Reading the Interface Between a Minibinder and an Ester Cyclase

The starting design is a helical minibinder of 64 residues that lays its third helix across loops and helices of its target, an ester cyclase from Actinomycetes. Every structure here is computed, and every binding outcome is inferred from those structures rather than measured.

Target sequence: MTTGSTASERNRLHLDLGHKGTTLNRESALRLMEHFLAAYNEGEPKHLDHCLHPDYRHPNPAAERGIEGMRAAVRRWAASVEDLRLTLDDLVVEGDKVVARMTFSGRQVGTILGIPPSGERFSVGLIDIFLVEDGLFARHWDQMDLLGLHRQLGALPA

Starting binder sequence: SREMFEKLKKQVLEAAEDVDDNEEAGAIVKKVFKDNNAPDNEDAKMEIYEIWPSEQVIKQALSQ

Co-folded model of the target and the binder:
């Protein structure tokens, strides 16, 4: 779950996708995702300690301390969204990357992403791409349906 | 402080008004905090940045 960060790194597809030293497979990726989802669904940042690399790089470009940034994000979302639910809809594992297609839903009771409280329910799609290092998520890139979110929360100009 | 947060937020939104790159927007947040000798509050920097994507969605919706 992110705040709209888009890190434009040198993200070219290379022909050599042989990732030395990684043991990432579907089962291990699912275990990481279970912890990640639990952090949000239970509103408990300590679940992140079981899925995030100690040197995690937060996707929010204003963040400089990765895990603490993610803990702050969990706290902020949990405080602002009643009945928060993050569900895993699809999982793709290739090389050292995990792609998680998710649905993020709930009722907005606090400010989220700069949108003032609305009391409205929402349900939007979200895709995260995680990079795995040493068996843990080391960073991610994400895209959320922000237009749909704004529309559902009544946050678009008339 | 709440007053400091609102001051920093306003400065960021003004400085980022014409920015269309996420990394540049994030750099502006960091610079505004530094220029104001604001406490190095990771959560505050992240929260202020989060406003920027919403502003971009609204601008796009208005431009048709």
């Amino acid at each position: 779950m992110t705040t709209g960060s888009t890190a434009s790194e040198r993200n070219r597809l290379h022909l050599d996708l042989g990732h030395k030293g990684t043991t990432l497979n579907r089962e291990s990726a699912l275990r990481l995702m279970e912890h990640f989802l639990a952090a949000y669904n239970e509103g408990e940042p300590k679940h992140l300690d079981h899925c995030l690399h100690p040197d995690y790089r937060h996707p929010n470009p204003a963040a400089e301390r990765g895990i603490e940034g993610m803990r702050a994000a969990v706290r902020r979302w949990a405080a602002s969204v009643e009945d928060l639910r993050l569900t895993l809809d699809d999982l793709v594992v290739e090389g050292d990357k995990v792609v998680a297609r998710m649905t993020f839903s709930g009722r907005q009771v606090g400010t989220i992403l700069g949108i003032p409280p609305s009391g409205e329910r929402f349900s939007v799609g979200l895709i995260d791409i995680f990079l795995v290092e040493d068996g843990l998520f080391a960073r991610h890139w994400d895209q959320m349906d922000l237009l749909g979110l704004h529309r559902q929360l009544g946050a678009l100009p008339a | 402080s709440r007053e400091m947060f609102e001051k920093l937020k306003k400065q960021v939104l003004e400085a980022a008004e014409d920015v269309d790159d996420n990394e540049e927007a994030g750099a502006i947040v960091k610079k505004v905090f530094k220029d104001n000798n604001a406490p190095d509050n990771e959560d505050a920097k992240m929260e202020i940045y989060e406003i920027w994507p919403s502003e971009q969605v609204i601008k796009q919706a208005l431009s048709q």

From the binder's second helix, Val29 and Lys30 meet a target loop that includes His58 and Asn60 through Glu64. Glu42, Met46 and Tyr49 of the third helix engage the same loop, while binder Asp43 and Glu50 form salt bridges with target Arg76. Farther along, binder Ser54 hydrogen-bonds to target His150, and binder Val57 rests against target Leu146, Leu147 and His150.

Each variant mutates the baseline, meaning the best binder so far, and is compared with it.

1. Problem: What does N22K, in the second helix, do to binding? Solution: Predicted binding is essentially unchanged. Binder Asn22 only grazes target Pro61, whereas the longer lysine hydrogen-bonds to the backbone of target Pro59. Such a peripheral bond may gain little over contact with water. The starting design remains the baseline.

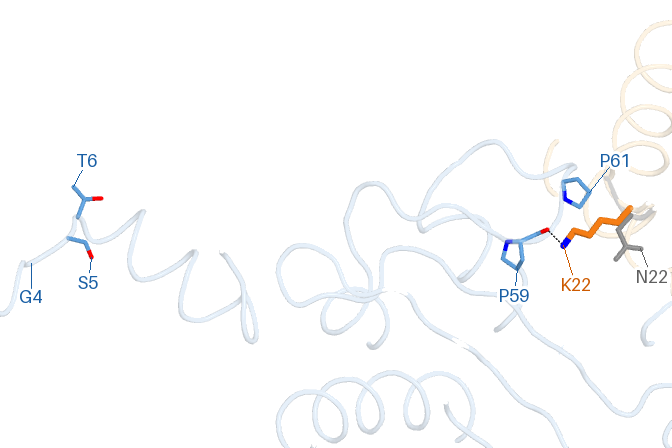
N22K near target Pro59 and Pro61, with the old side chain gray, the new one orange and target residues blue. Dashes in these pictures mark polar contacts in a single prediction; only those that persist from model to model count as bonds in the text.

2. Problem: How do D43N and Y49F, both in the third helix, fare together? Solution: They are predicted to boost binding. Binder Asn43 stays against target Ala72 and replaces the salt bridge to target Arg76 with a hydrogen bond. Binder Phe49 keeps target Asn60 and Pro61 but leaves Ala62. Elsewhere, binder Lys30 and Glu42 lose target Glu64 and Arg65, respectively. Shedding the tyrosine hydroxyl may make the ring easier to bury, but the contacts do not explain the gain, and neither mutation can be credited alone. Both enter the baseline.

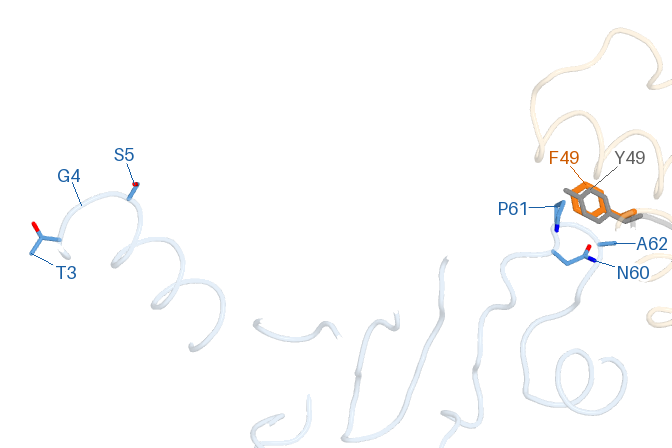
Y49F beside target Asn60, Pro61 and Ala62.

3. Problem: What happens with K30R and E42D, which both preserve charge? Solution: The pair is predicted to destabilize the complex severely. In the baseline, binder Lys30 and Glu42 hydrogen-bond to the target backbone at Pro61 and Glu64, respectively. The variant cannot be placed reliably, so its contacts are unknown. Altered side-chain reach may disturb this hold on the loop, and neither mutation is kept.

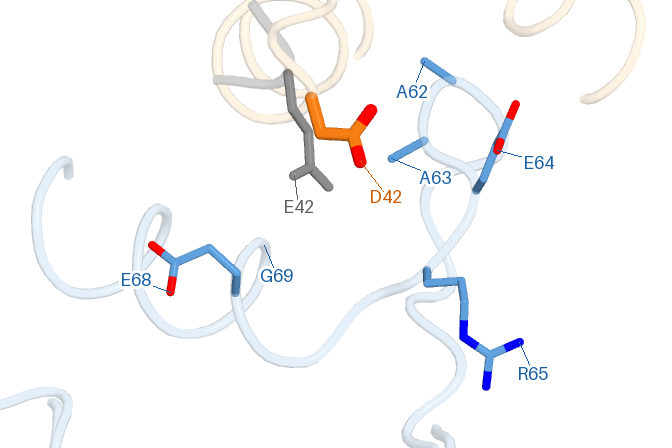
E42D with target Ala63, Glu64, Arg65 and Gly69.

4. Problem: What does K30R do alone? Solution: It is predicted to diminish binding sharply and is discarded. Binder Lys30 lies against target Ala62 while bonding to the Pro61 backbone, but with arginine no dependable pose emerges. Positive charge is evidently not enough, and the broad guanidinium group may fit poorly where lysine's small tip sits.

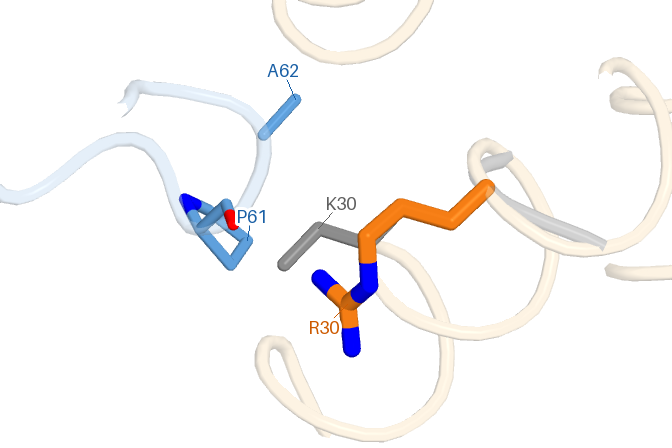
K30R laid onto the baseline pose, next to target Pro61 and Ala62.

5. Problem: How does the third helix take M46W with E47Q? Solution: This variant is predicted to destabilize the complex greatly, so the baseline stands. Binder Met46 nestles among target His58, Asn60, Ala63 and Gly69, and binder Glu47 leans on target Arg76. The new arrangement is uncertain. Rigid tryptophan may crowd a space that suits flexible methionine, although E47Q could contribute.

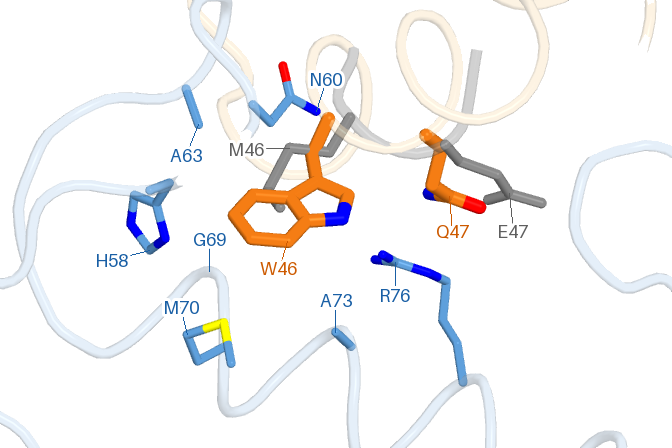
M46W and E47Q with target His58, Asn60, Ala63, Gly69 and Arg76.

6. Problem: What about E42D by itself? Solution: On this baseline it is predicted to diminish binding and is not adopted. Binder Glu42 touches target Ala63 and Gly69 and bonds to the Glu64 backbone, whereas the variant has no clear placement. Aspartate is one carbon shorter and may make those contacts less easily in this setting.

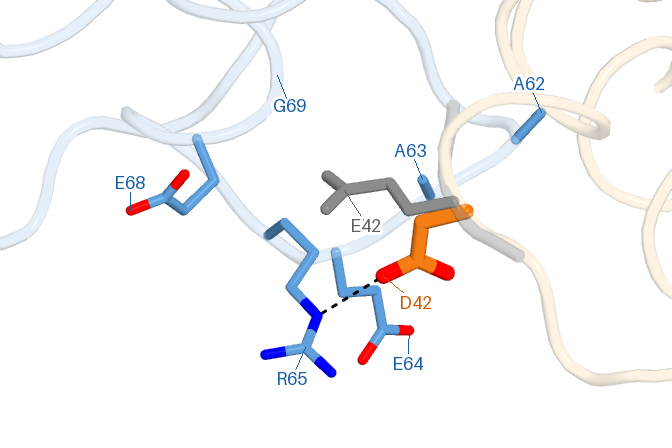
E42D near target Ala63, Glu64 and Gly69.

7. Problem: What follows from placing two asparagines in the third helix, I51N and V57N? Solution: They are predicted to destabilize the complex, and both are dropped. Binder Ile51 covers target Gly114, and binder Val57 meets target Leu146, Leu147 and His150. No trustworthy contacts are available for the replacements. Polar amides probably suit these largely nonpolar surfaces less well, though either mutation could be responsible.

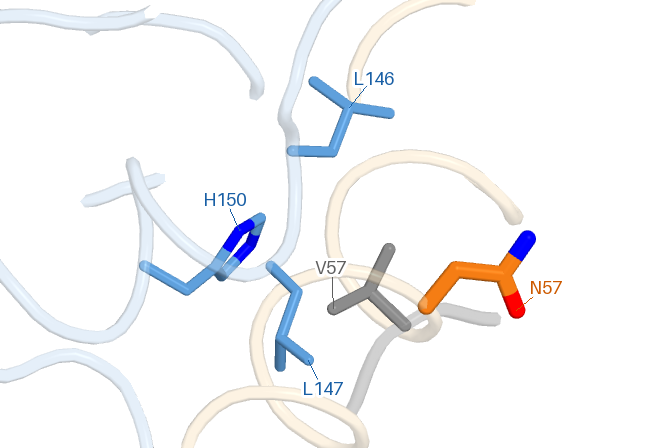
V57N laid onto the baseline pose, with target Leu146, Leu147 and His150.

8. Problem: How does the interface respond to K30E and N43E? Solution: These mutations are predicted to diminish binding and are set aside. The pose becomes doubtful, but a charged glutamate cannot donate the hydrogen bond that binder Lys30 gives target Pro61. Binder position 43, beside target Ala72 and Arg76, accommodates an acid in the starting design, so K30E is the likelier cause, though unproven.

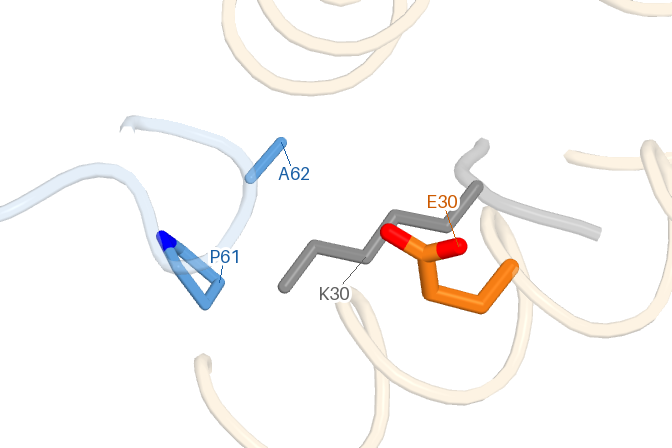
K30E facing target Pro61 and Ala62.

9. Problem: What if E42D is paired with E47M? Solution: The combination is predicted to diminish binding greatly and is rejected. Baseline Glu42 holds the target loop and baseline Glu47 touches target Arg76, while the variant lacks a reliable pose. The loss exceeds that from E42D alone, suggesting an added cost of E47M, perhaps from removing negative charge near the arginine.

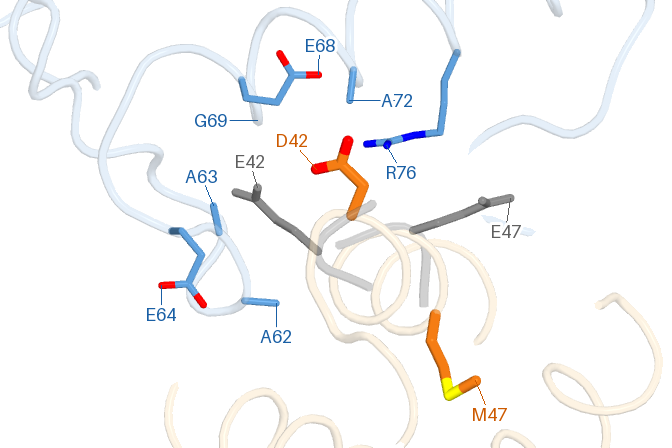
E42D and E47M laid onto the baseline pose, with target Ala63, Glu64, Gly69 and Arg76.

10. Problem: What is the effect of E23D in the second helix? Solution: It is predicted to destabilize the complex, so binder Glu23 stays. Both the old and new side chains merely brush target Pro61, leaving the result unexplained by contacts. Aspartate's weaker tendency to form a helix is one possible reason.

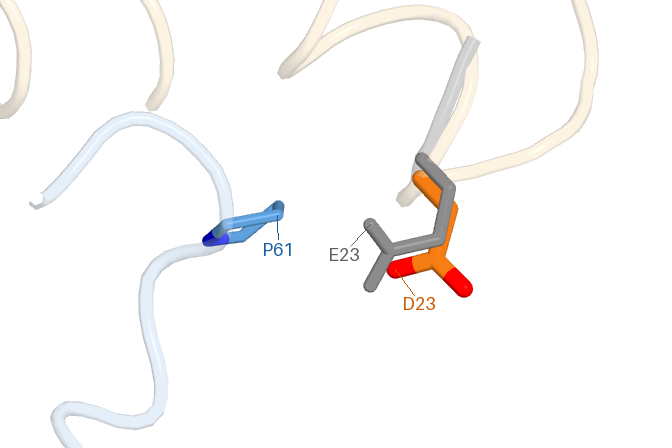
E23D beside target Pro61.

11. Problem: How do M46Y and V57M work in combination? Solution: They are predicted to destabilize the complex drastically, and neither is retained. Binder Met46 fits against the target loop around Asn60, and binder Val57 against the target helix bearing Leu146. Where their larger replacements sit is unresolved. Crowding at position 46 would fit the tryptophan variant too, but neither aromatic is tested alone.

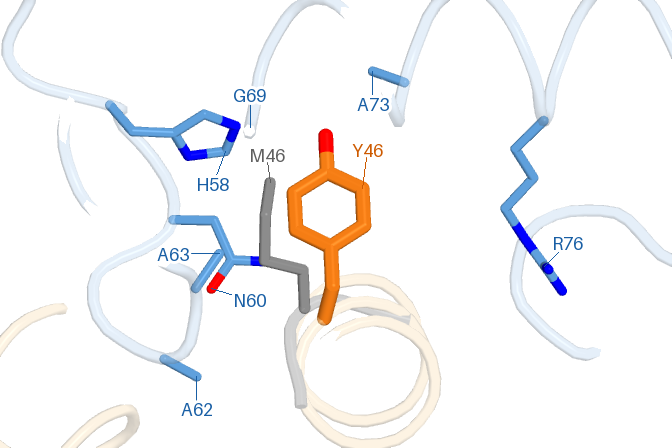
M46Y among target His58, Asn60, Ala63 and Gly69.

12. Problem: What comes of E50L, midway along the third helix? Solution: Leucine is predicted to diminish binding steeply, leaving the baseline as it is. Binder Glu50 forms a salt bridge with target Arg76 and touches target Leu113, while the variant finds no convincing pose. Leucine could supply nonpolar contact but cannot pair with a charge, so the missing salt bridge is the likely cost.

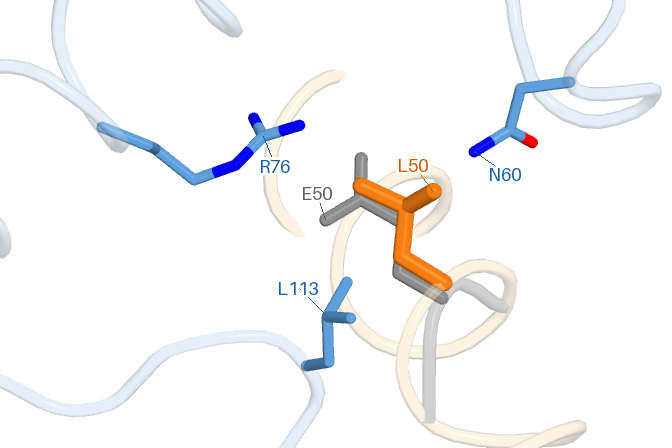
E50L laid onto the baseline pose, with target Asn60, Arg76 and Leu113.

13. Problem: What does P53Q do within the third helix? Solution: It is predicted to boost binding strongly. Binder Pro53 hardly reaches target Leu146, whereas Gln53 settles against it, and binder Ser54 gains contact with target Gly114. Proline lacks the backbone hydrogen used in helical bonding, so replacing it may relax the helix as well as extend the interface. P53Q joins D43N and Y49F in the baseline.

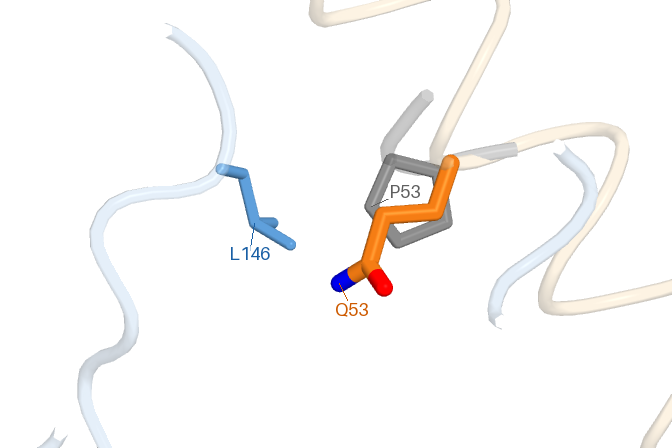
P53Q next to target Leu146.

14. Problem: How does this baseline respond to E47L and F49H? Solution: Together they are predicted to destabilize the complex severely, and both are discarded. Binder position 47 now has no consistent target contact with either side chain. Binder His49 keeps target Asn60 and Pro61 and adds Ala62, but binder Lys30 loses target Pro61 and Ala62 and touches Glu64 instead. A new salt bridge from binder Asp40 to target Arg65, and contact between binder Glu23 and target Pro61, do not compensate. The more polar ring may unsettle the loop contacts, though E47L could also matter.

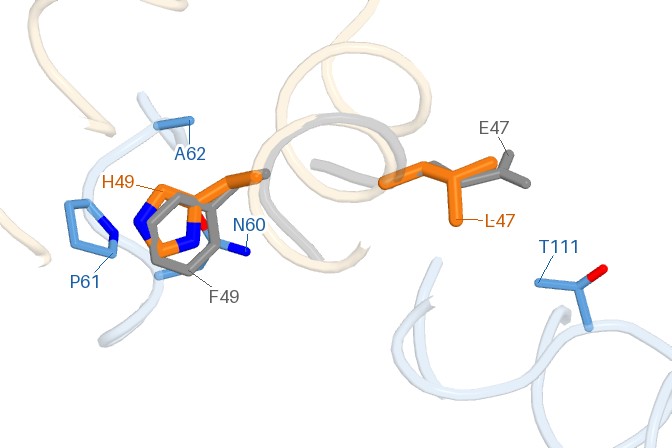
F49H and E47L with target Asn60, Pro61, Ala62 and Thr111.

15. Problem: What does the longer side chain of V29M bring? Solution: It is predicted to diminish binding, so valine stays. Binder Met29 still touches target Ala62, as binder Met46 now does too. However, binder Lys30, Asn43 and Ile51 lose their contacts with target Ala62, Ala72 and Gly114, respectively. The extra bulk may shift how the whole binder sits.

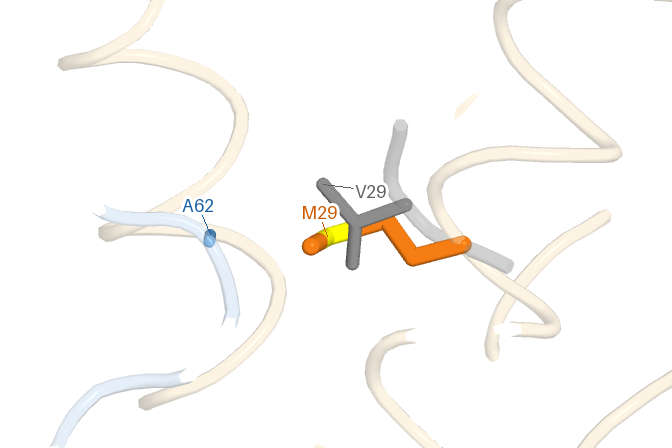
V29M against target Ala62.

16. Problem: How does F49W compare with the baseline? Solution: The predicted stability of the complex is about the same. Binder Trp49 rests on target Asn60 and Pro61 just as phenylalanine does. The site seems to have room for a larger ring without rewarding it, and Phe49 is retained.

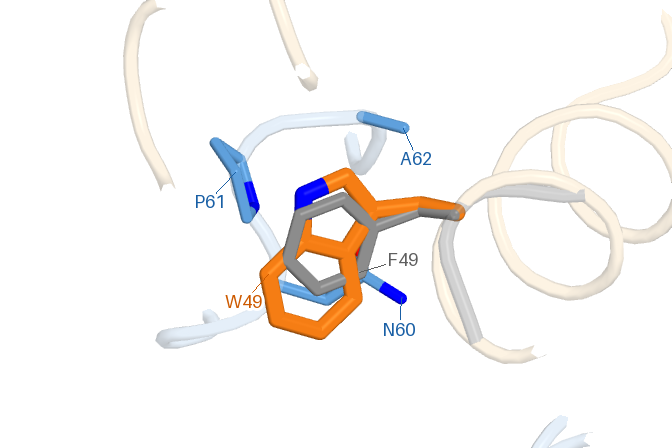
F49W beside target Asn60, Pro61 and Ala62.

17. Problem: What does E50L do now that binder Gln53 is present? Solution: It is again predicted to diminish binding, though less steeply, and is not kept. Binder Leu50 retains target Leu113 but loses the Arg76 salt bridge, supporting a role for that charge pair. Binder Lys30 also trades target Pro61 and Ala62 for Glu64, binder Ser54 leaves target Gly114, and binder Glu42 gains a hydrogen bond to the backbone of target Arg65.

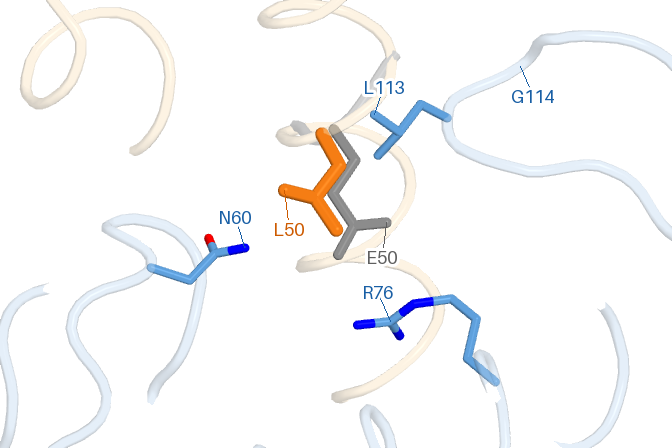
E50L with target Asn60, Arg76, Leu113 and Gly114.

18. Problem: And how does E42D fare alongside binder Gln53? Solution: It is predicted to leave binding roughly unchanged, so Glu42 stays. Binder Asp42 loses target Ala63 but still touches Glu64 and bonds to its backbone. The same mutation is unfavorable without P53Q, which suggests that a better-seated helix can tolerate the shorter reach.

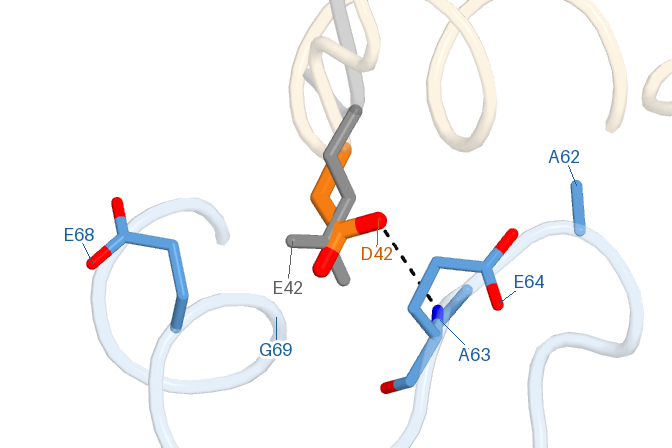
E42D beside target Ala63, Glu64 and Gly69.

The best design overall carries D43N, Y49F and P53Q, which together are predicted to stabilize the complex greatly relative to the start. Its interface is modelled with confidence.

Final binder sequence: SREMFEKLKKQVLEAAEDVDDNEEAGAIVKKVFKDNNAPDNENAKMEIFEIWQSEQVIKQALSQ

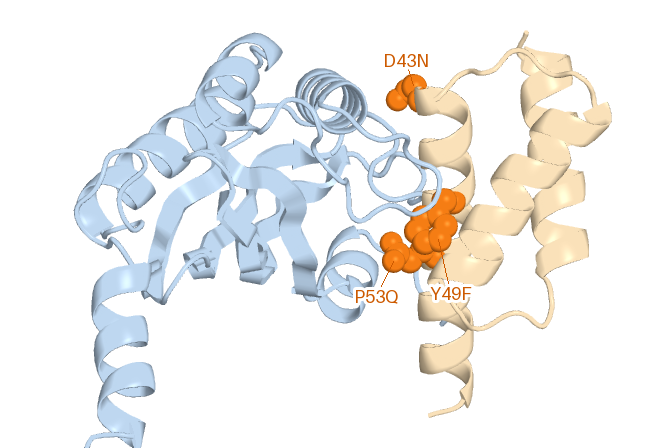
The final complex, with the target pale blue, the binder pale orange and the side chains changed by D43N, Y49F and P53Q as orange spheres.

Against the target loop from His58 to Glu64, the predictions favor a binder with compact Val29, Lys30 bonded to the target backbone, flexible Met46 and a largely nonpolar aromatic at 49, either phenylalanine or tryptophan. An acid at binder position 42 reaches the backbone of target Glu64, with glutamate the safer length. Target Arg76 is best served by the binder's charged Glu50 and hydrogen-bonding Asn43, the latter introduced only together with Phe49. Toward target Leu146 and His150, the favored binder has glutamine rather than proline at 53 and retains Ser54 and nonpolar Val57, with Ile51 covering target Gly114.

The predictions argue against arginine at binder position 30, methionine at 29, aspartate at 23 and leucine at 50. With less certainty, because these mutations come in pairs, they also discourage glutamate at 30, aromatics at 46, histidine at 49, asparagine at 51 or 57, and replacing Glu47.